The target is a type II toxin-antitoxin system RelE/ParE family toxin from Hyphomicrobiales.

Target sequence: MKIEFTRAAIRDLQSLRQHIGGNDPMAARRVGERILQAVDIVRKNPGIGRLIDRDNVREWSIPGLPYVIPYRASKDQLEILRVFHVRRRRPDHWL

Starting minibinder: MSLRLILRTLQGGITLTLESENPDTGEFMKKKFEELLKQASENPSPTEALGILFELILAFADRNGVDVKISYEFDEDAPESSISFEVEVVPQ

Predicted complex (target, then binder):
């Protein structure tokens, strides 16, 4: 199964890295590793997330972190759509 | 510009192989990867190696003001023995 992070998901990871990693790059790395572990769990069990769209979009809330991963899985591919902080998933009127 | 990366986790260590349109960029990323992996632990896990590689790709994108897409795939026979990466650079 091939994993793909969309442009939007990569931008989310960059924002997360900048937000956490100001003076603590090791904290940003640890969160990144936790996110990648969560993606590997979803790869091994694509049905683990809550179905949030009838077009096979699911959402996995990462245990112990304030992040959620909307994703779409098929037989051959896992598409990571976003990596939202739970407090940012609602667009503030500025998003 | 595109980057094709292969992360191999074999008995005896973790290695990164790069194919890049810019050989200087590829060599720099390989050197930084090896440096960071050595600092991480005596026996770095595949997850640690993957995290370091993502960190380097994200830093590259930030530094160069570009968007990227990342895709990767495990070897079906031994998912932890090799990971093939494809990084597509797109203009912002």
């Amino acid at each position: 199964m091939k994993i793909e992070f969309t442009r939007a998901a990569i931008r989310d990871l960059q924002s997360l890295r900048q937000h956490i990693g100001g003076n603590d790059p090791m904290a940003a790395r640890r969160v990144g590793e936790r996110i990648l572990q969560a993606v590997d769990i979803v790869r091994k069990n694509p049905g683990i997330g809550r179905l949030i769209d009838r077009d096979n979009v699911r959402e996995w809330s990462i245990p112990g972190l304030p992040y959620v991963i909307p994703y779409r899985a098929s037989k051959d591919q896992l598409e990571i759509l976003r990596v939202f902080h739970v407090r940012r998933r609602r667009p503030d009127h500025w998003l | 510009m595109s980057l094709r990366l292969i992360l191999r986790t074999l008995q005896g260590g973790i290695t990164l192989t790069l194919e890049s349109e810019n050989p200087d960029t590829g060599e720099f990323m390989k050197k930084k990867f090896e440096e960071l992996l050595k600092q991480a632990s005596e026996n770095p896990s595949p997850t640690e190696a993957l995290g370091i590689l993502f960190e380097l790709i994200l830093a590259f994108a930030d530094r160069n003001g570009v968007d990227v897409k990342i895709s990767y795939e495990f070897d079906e026979d031994a998912p932890e023995s090799s990971i093939s990466f494809e990084v597509e650079v797109v203009p912002q």

All structures and outcomes here come from computation, and none has been measured in an experiment.

The first mutant is I52E+F74E. In the starting binder, our first parent, I52 on helix 2 rests against target R29, and F74 on strand 3 against target I3 and R43. Of the two designs, the parent is predicted to bind better, so it stays. E52 takes over a salt bridge to target R29 from binder E55, and E74 pairs with target R43. But E74 also gives up target I3 and sits near target D40, where repulsion may outweigh its new bridge. Either replacement could contribute to the loss.

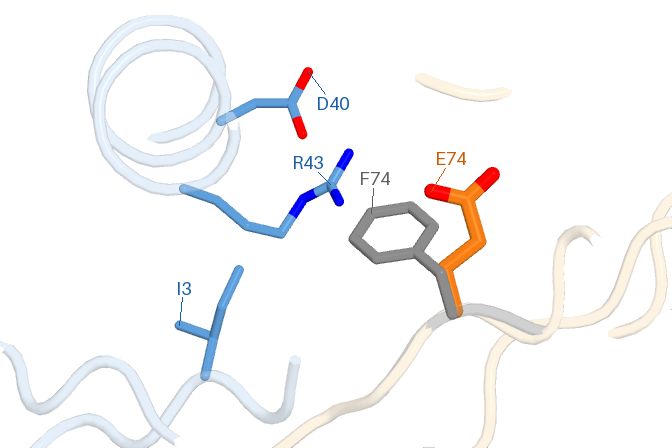
F74E beside target I3, D40 and R43, with the old side chain in gray, the new one in orange and target residues in blue. The close-ups each come from a single predicted structure, whose polar contacts are dashed; the text goes by what most predictions agree on, which may be fewer bonds.

F85M changes a strand 4 residue that has no lasting contact with the toxin. It is predicted to enhance affinity and becomes the parent. M85 makes no lasting contact either, and binder V68 slips off target I10, so the contacts don't explain the gain.

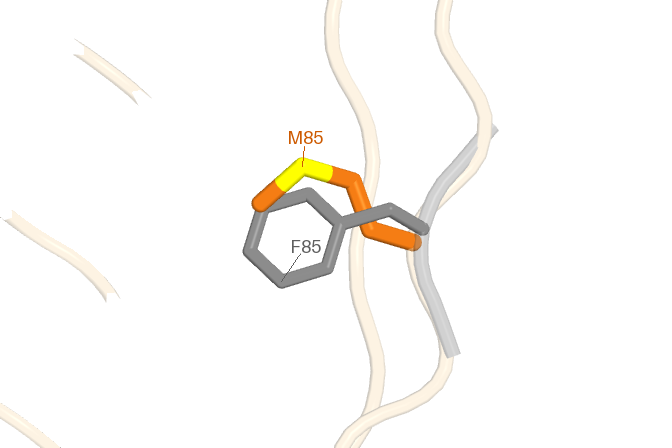
F85M, with no target residue near enough to draw.

A59D replaces a helix 2 alanine that just grazes target R17. The prediction is essentially no change in affinity, and the parent stays. D59 forms a salt bridge with that arginine while binder D62 loses its own, which looks like an even trade.

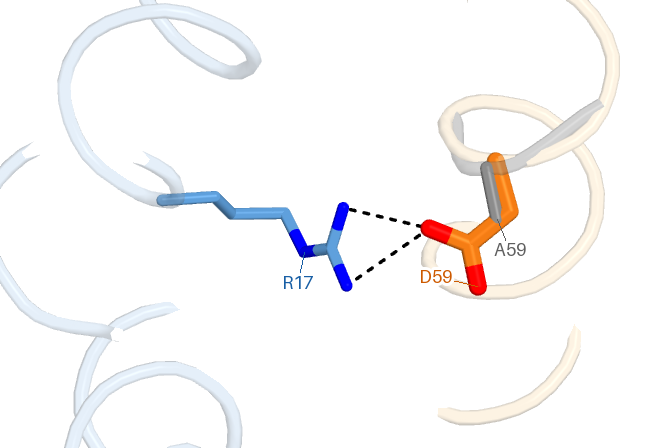
A59D beside target R17.

F54L+Y72F alters two aromatics. F54 on helix 2 nestles against target F5, L13 and L36, while Y72 on strand 3 touches target I3 and F5 and shares a backbone hydrogen bond with the former. The modelling suggests a less potent binder than the parent, and the pair is dropped. F72 keeps the tyrosine's contacts and adds target L36, but L54 reaches only that leucine. The smaller side chain at 54 probably underfills a hydrophobic patch, though neither replacement is tested alone.

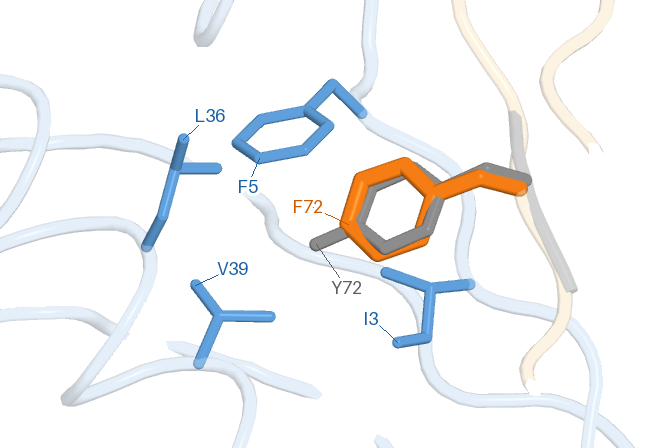
Y72F among target I3, F5, L36 and V39.

D62Q removes the charge from a helix 2 residue that hydrogen-bonds to target Q14 and forms a salt bridge with target R17. With it in place, predicted affinity holds about steady, and the parent is kept. Q62 hydrogen-bonds to target Q18 instead, suggesting that this polar stretch accepts more than one arrangement.

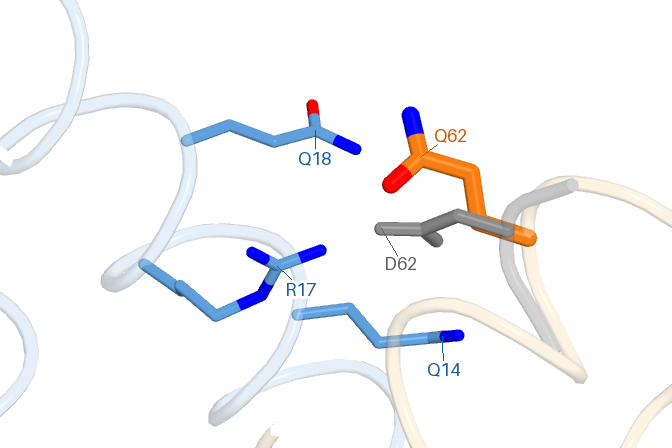
D62Q near target Q14, R17 and Q18.

D67F replaces a strand 3 aspartate that pairs with target R7 and R11. It leaves the modelled grip much as it was and is not adopted. F67 lies against target R7 and I10, so nonpolar contact may make up for the missing salt bridges.

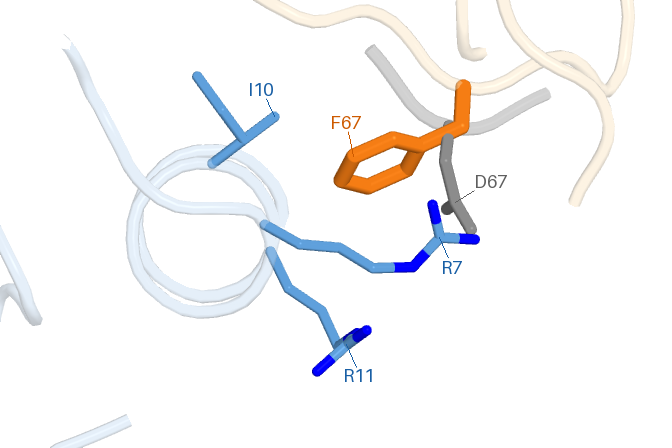
D67F with target R7, I10 and R11.

L58V+I70V shortens two hydrophobic side chains. L58 on helix 2 touches target L13, Q14 and R17, and I70 on strand 3 touches target I10 while its backbone bonds to that of target F5. Neither mutant nor parent is predicted to be clearly the better binder, so the parent stays. The valines keep all of these contacts except the one to target R17, which may be why the trimming is tolerated.

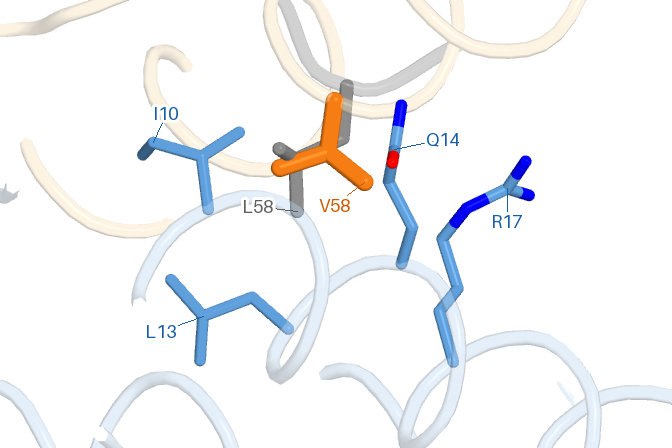
L58V facing target I10, L13, Q14 and R17.

F74Y adds a hydroxyl to the binder ring that leans on target I3 and R43. It is predicted to roughly preserve affinity and is not carried forward. Y74 touches the same residues, and the hydroxyl appears to add nothing useful.

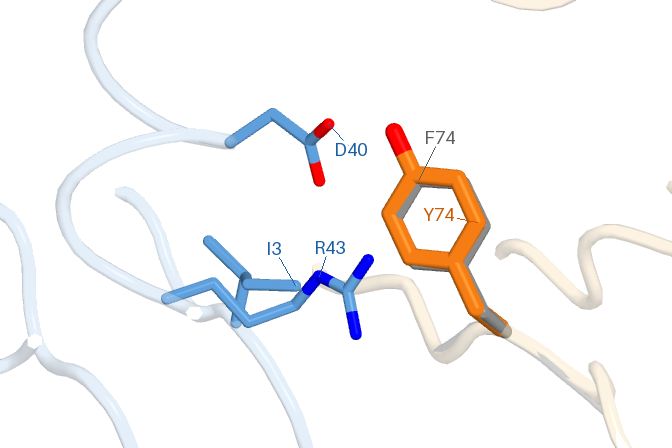
F74Y next to target I3, D40 and R43.

V68A+F74K makes two replacements on strand 3, where V68 only brushes target R7 and I10, and F74 meets target I3 and R43. The result is a computed gain in affinity, and this mutant becomes the parent. A68 stays at the margin of the interface, while K74 trades the ring's contacts for a salt bridge with target D40. Charge matching would explain why lysine appears in a gain here and glutamate in a loss, although each comes with a second replacement.

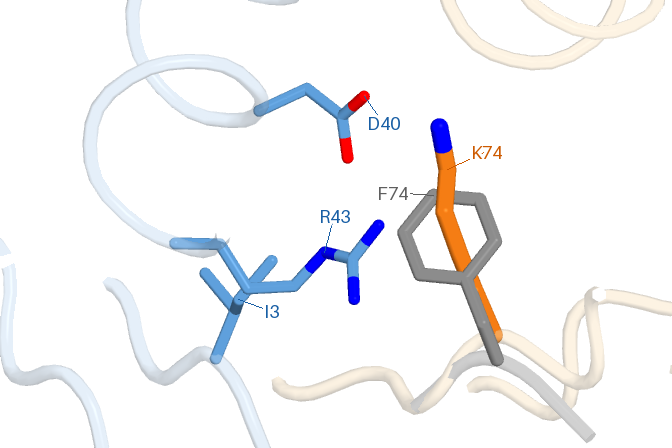
F74K next to target I3, D40 and R43.

G51R+V90L enlarges G51 on helix 2, which skims target L36, and V90 on strand 4, which rests on target R7. The pair is expected to make the binder more potent, and both replacements join the parent. L90 keeps the valine's contact. R51 stretches along target R29 and E33, forming a salt bridge with the glutamate despite the like charge nearby. Target R29 also gains a hydrogen bond from binder Q39 while losing binder I52 and E55. The new arginine's reach is a plausible cause, but its effect can't be separated from that of L90.

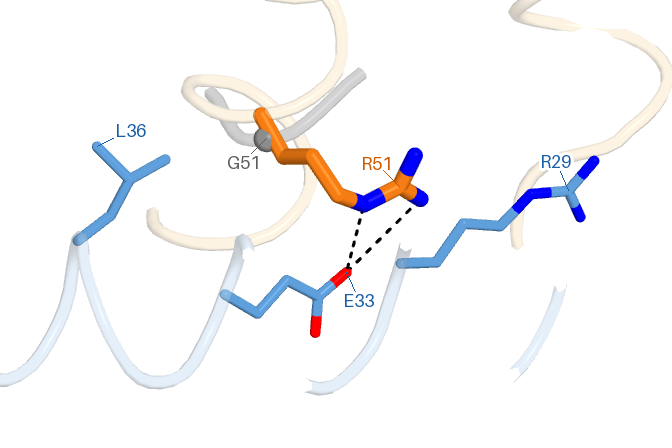
G51R alongside target R29, E33 and L36.

S2L+L58E changes S2 on strand 1, which has no consistent target contact, and L58, which now sits against target L13 and Q14. Predicted affinity falls sharply, and the mutant is discarded. No reliable bound arrangement emerges, so there are no new contacts to read. One suspicion is that a charge is costly where leucine or valine would cover target L13.

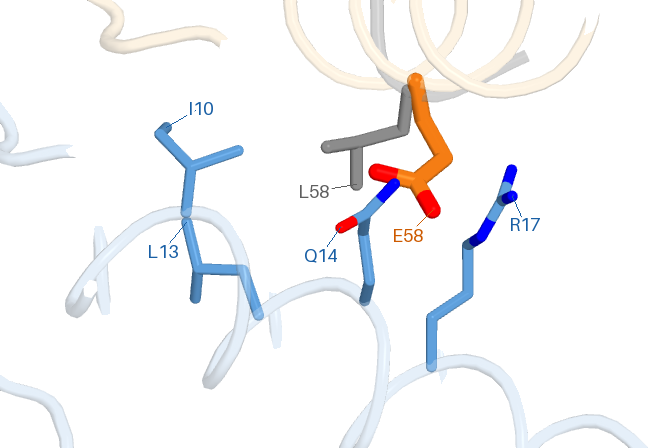
L58E superimposed on the parent's pose, with target I10, L13, Q14 and R17.

D62E lengthens the binder acid that engages target Q14 and R17. The computed hold on the toxin is about the same, and the parent stays. E62 keeps the salt bridge to the arginine and loses the hydrogen bond to the glutamine, another hint that this bond matters little.

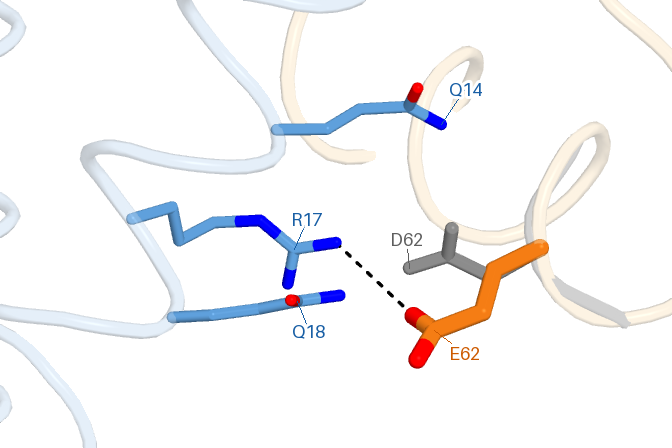
D62E near target Q14, R17 and Q18.

A68D puts an acid on strand 3, where alanine lightly touches target T6, R7 and I10. Of the two, the parent is by far the better predicted binder and is kept. D68 finds no stable partner, and contacts shift as far away as binder Q39, which loses target R29. A carboxylate at this edge may shed water without compensation and disturb how the binder sits.

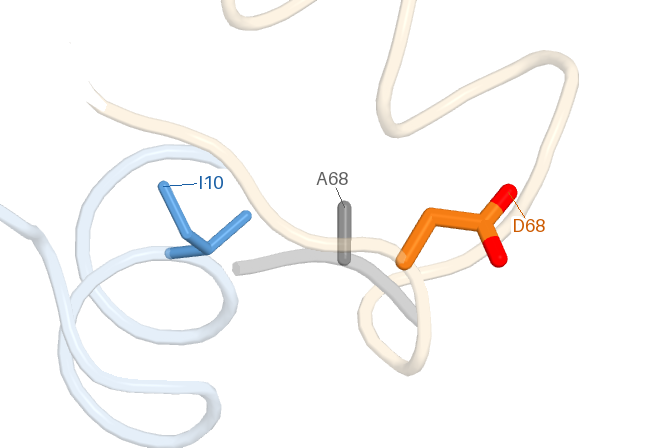
A68D beside target I10.

E76Q neutralizes a binder loop residue with no persistent target contact. It is predicted to reduce affinity and is left behind. Q76 has no persistent contact either, but binder R51 loses its salt bridge to target E33, and binder Q39 its hydrogen bond to target R29. Those losses may matter, though how the loop would cause them is unclear.

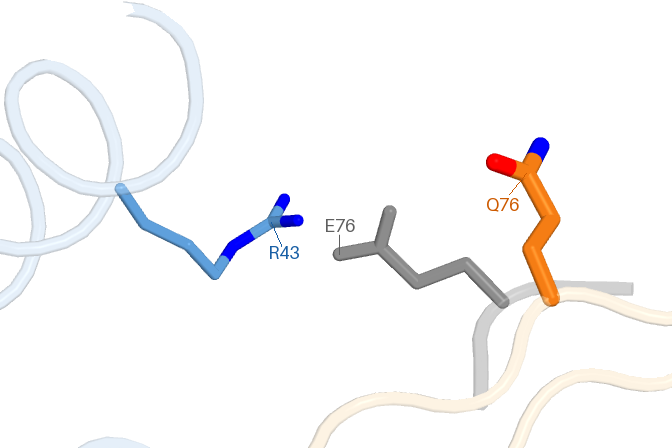
E76Q with target R43.

D67Q+E73F replaces two strand 3 acids: D67, paired with target R7 and R11, and E73, lying against target K2. The prediction is a large loss in affinity, so the parent stands. Q67 makes only a hydrogen bond to target R7, which loses its contacts with binder K69 and P91, and F73 lies on target M1 and K2. Since D67F gave up the same salt bridges without evident cost, their loss alone is a poor explanation. Glutamine may lack the ring's compensating contact, or removing the acid beside target K2 may hurt.

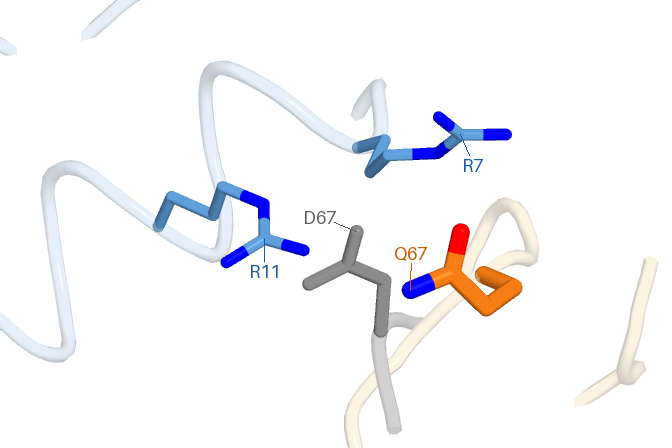
D67Q facing target R7 and R11.

A61L+A68L enlarges two alanines, A61 on helix 2, just within reach of target Q14, and A68, at the fringe of target T6, R7 and I10. The modelling points to a less potent binder, and neither is kept. L61 settles against target Q14, but L68 gains no firmer contact, and neighbouring binder K69 loses target R7. Bulk at 68 may be awkward, though L61 could share the blame.

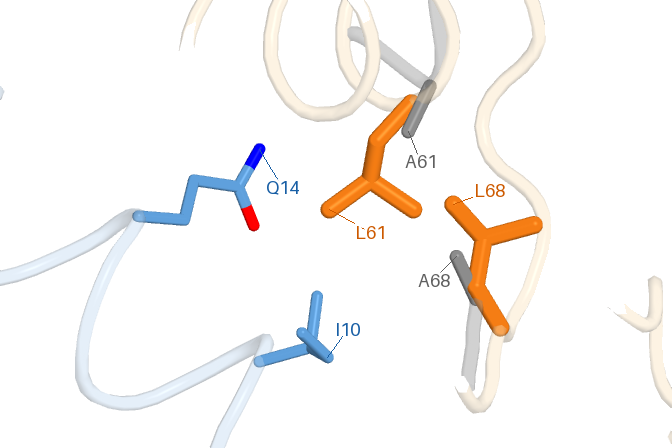
A68L and A61L with target I10 and Q14.

E48P+L58E changes two helix 2 residues: E48, which touches the like-charged target E33, and L58, against target L13 and Q14. With both introduced, computed affinity drops steeply, and the parent remains. P48 has no steady partner, while E58 leaves the leucine's contacts for a salt bridge with target R17. Proline can strain a helix, but both mutants containing L58E fare very poorly, suggesting that the bridge is no substitute for hydrophobic contact here.

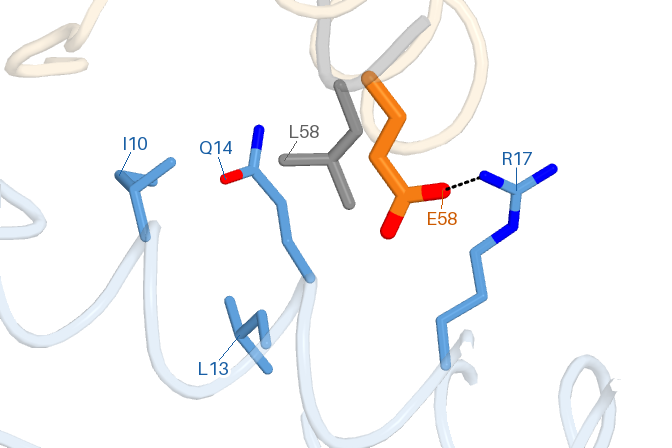
L58E among target I10, L13, Q14 and R17.

I70L+E76Y changes I70, which touches target I10 and bonds to the backbone of target F5, and the loop residue E76, which has no regular partner. The predicted hold is much looser, and the mutant is set aside. L70 keeps the backbone bond but moves its side chain from target I10 to F5, while Y76 rests on target R43 and hydrogen-bonds to it. Valine was tolerated at 70, so this strand position may prefer a β-branched residue. Losing E76 could also contribute, as E76Q suggests.

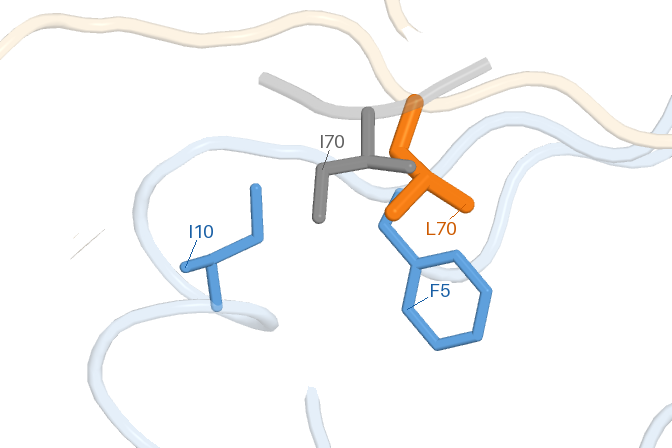
I70L beside target F5 and I10.

The best design overall is G51R+V68A+F74K+F85M+V90L. It is predicted to bind far better than the starting minibinder, and its interface is modelled with confidence.

Final sequence: MSLRLILRTLQGGITLTLESENPDTGEFMKKKFEELLKQASENPSPTEALRILFELILAFADRNGVDAKISYEKDEDAPESSISMEVEVLPQ

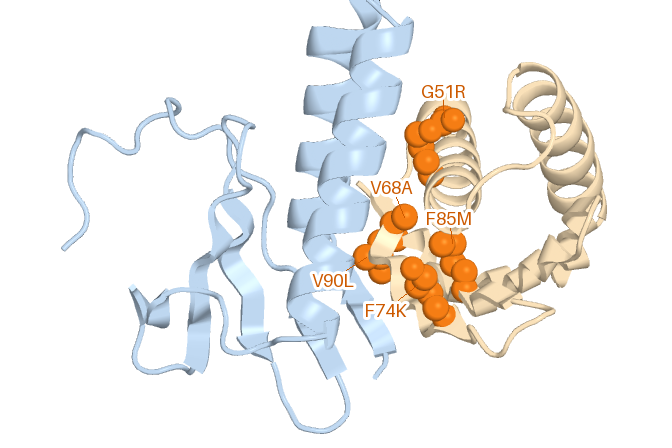
The final complex, with the target in pale blue, the binder in pale orange and the side chains that differ from the start as orange spheres.

For this toxin, the predictions favor a binder that pairs a strand with the target's first strand and lays a helix over the neighbouring hydrophobic patch. Binder I70 and Y72 supply the backbone hydrogen bonds to target F5 and I3, and the better designs have a β-branched side chain at 70 and an aromatic at 72. On the helix, they keep a large ring at 54 against target F5, L13 and L36, and a nonpolar residue at 58 against target L13.

Around that core, the predictions favor matched charges: arginine at binder 51 for target E33, and lysine at binder 74 for target D40, though each arrives with a companion replacement. They also favor a small, uncharged residue at binder 68 and, for less clear reasons, methionine at 85 and glutamate at 76. Binder 62 accepts aspartate, glutamate or glutamine, and 67 accepts aspartate or phenylalanine.

The clearest thing to avoid is an acid at binder 68. Paired replacements also warn against an acid at 58 or 74, a smaller residue at 54, leucine at 68 or 70, proline at 48, and D67Q together with E73F. An added salt bridge is no guarantee of better predicted binding, especially when it displaces another or costs hydrophobic contact.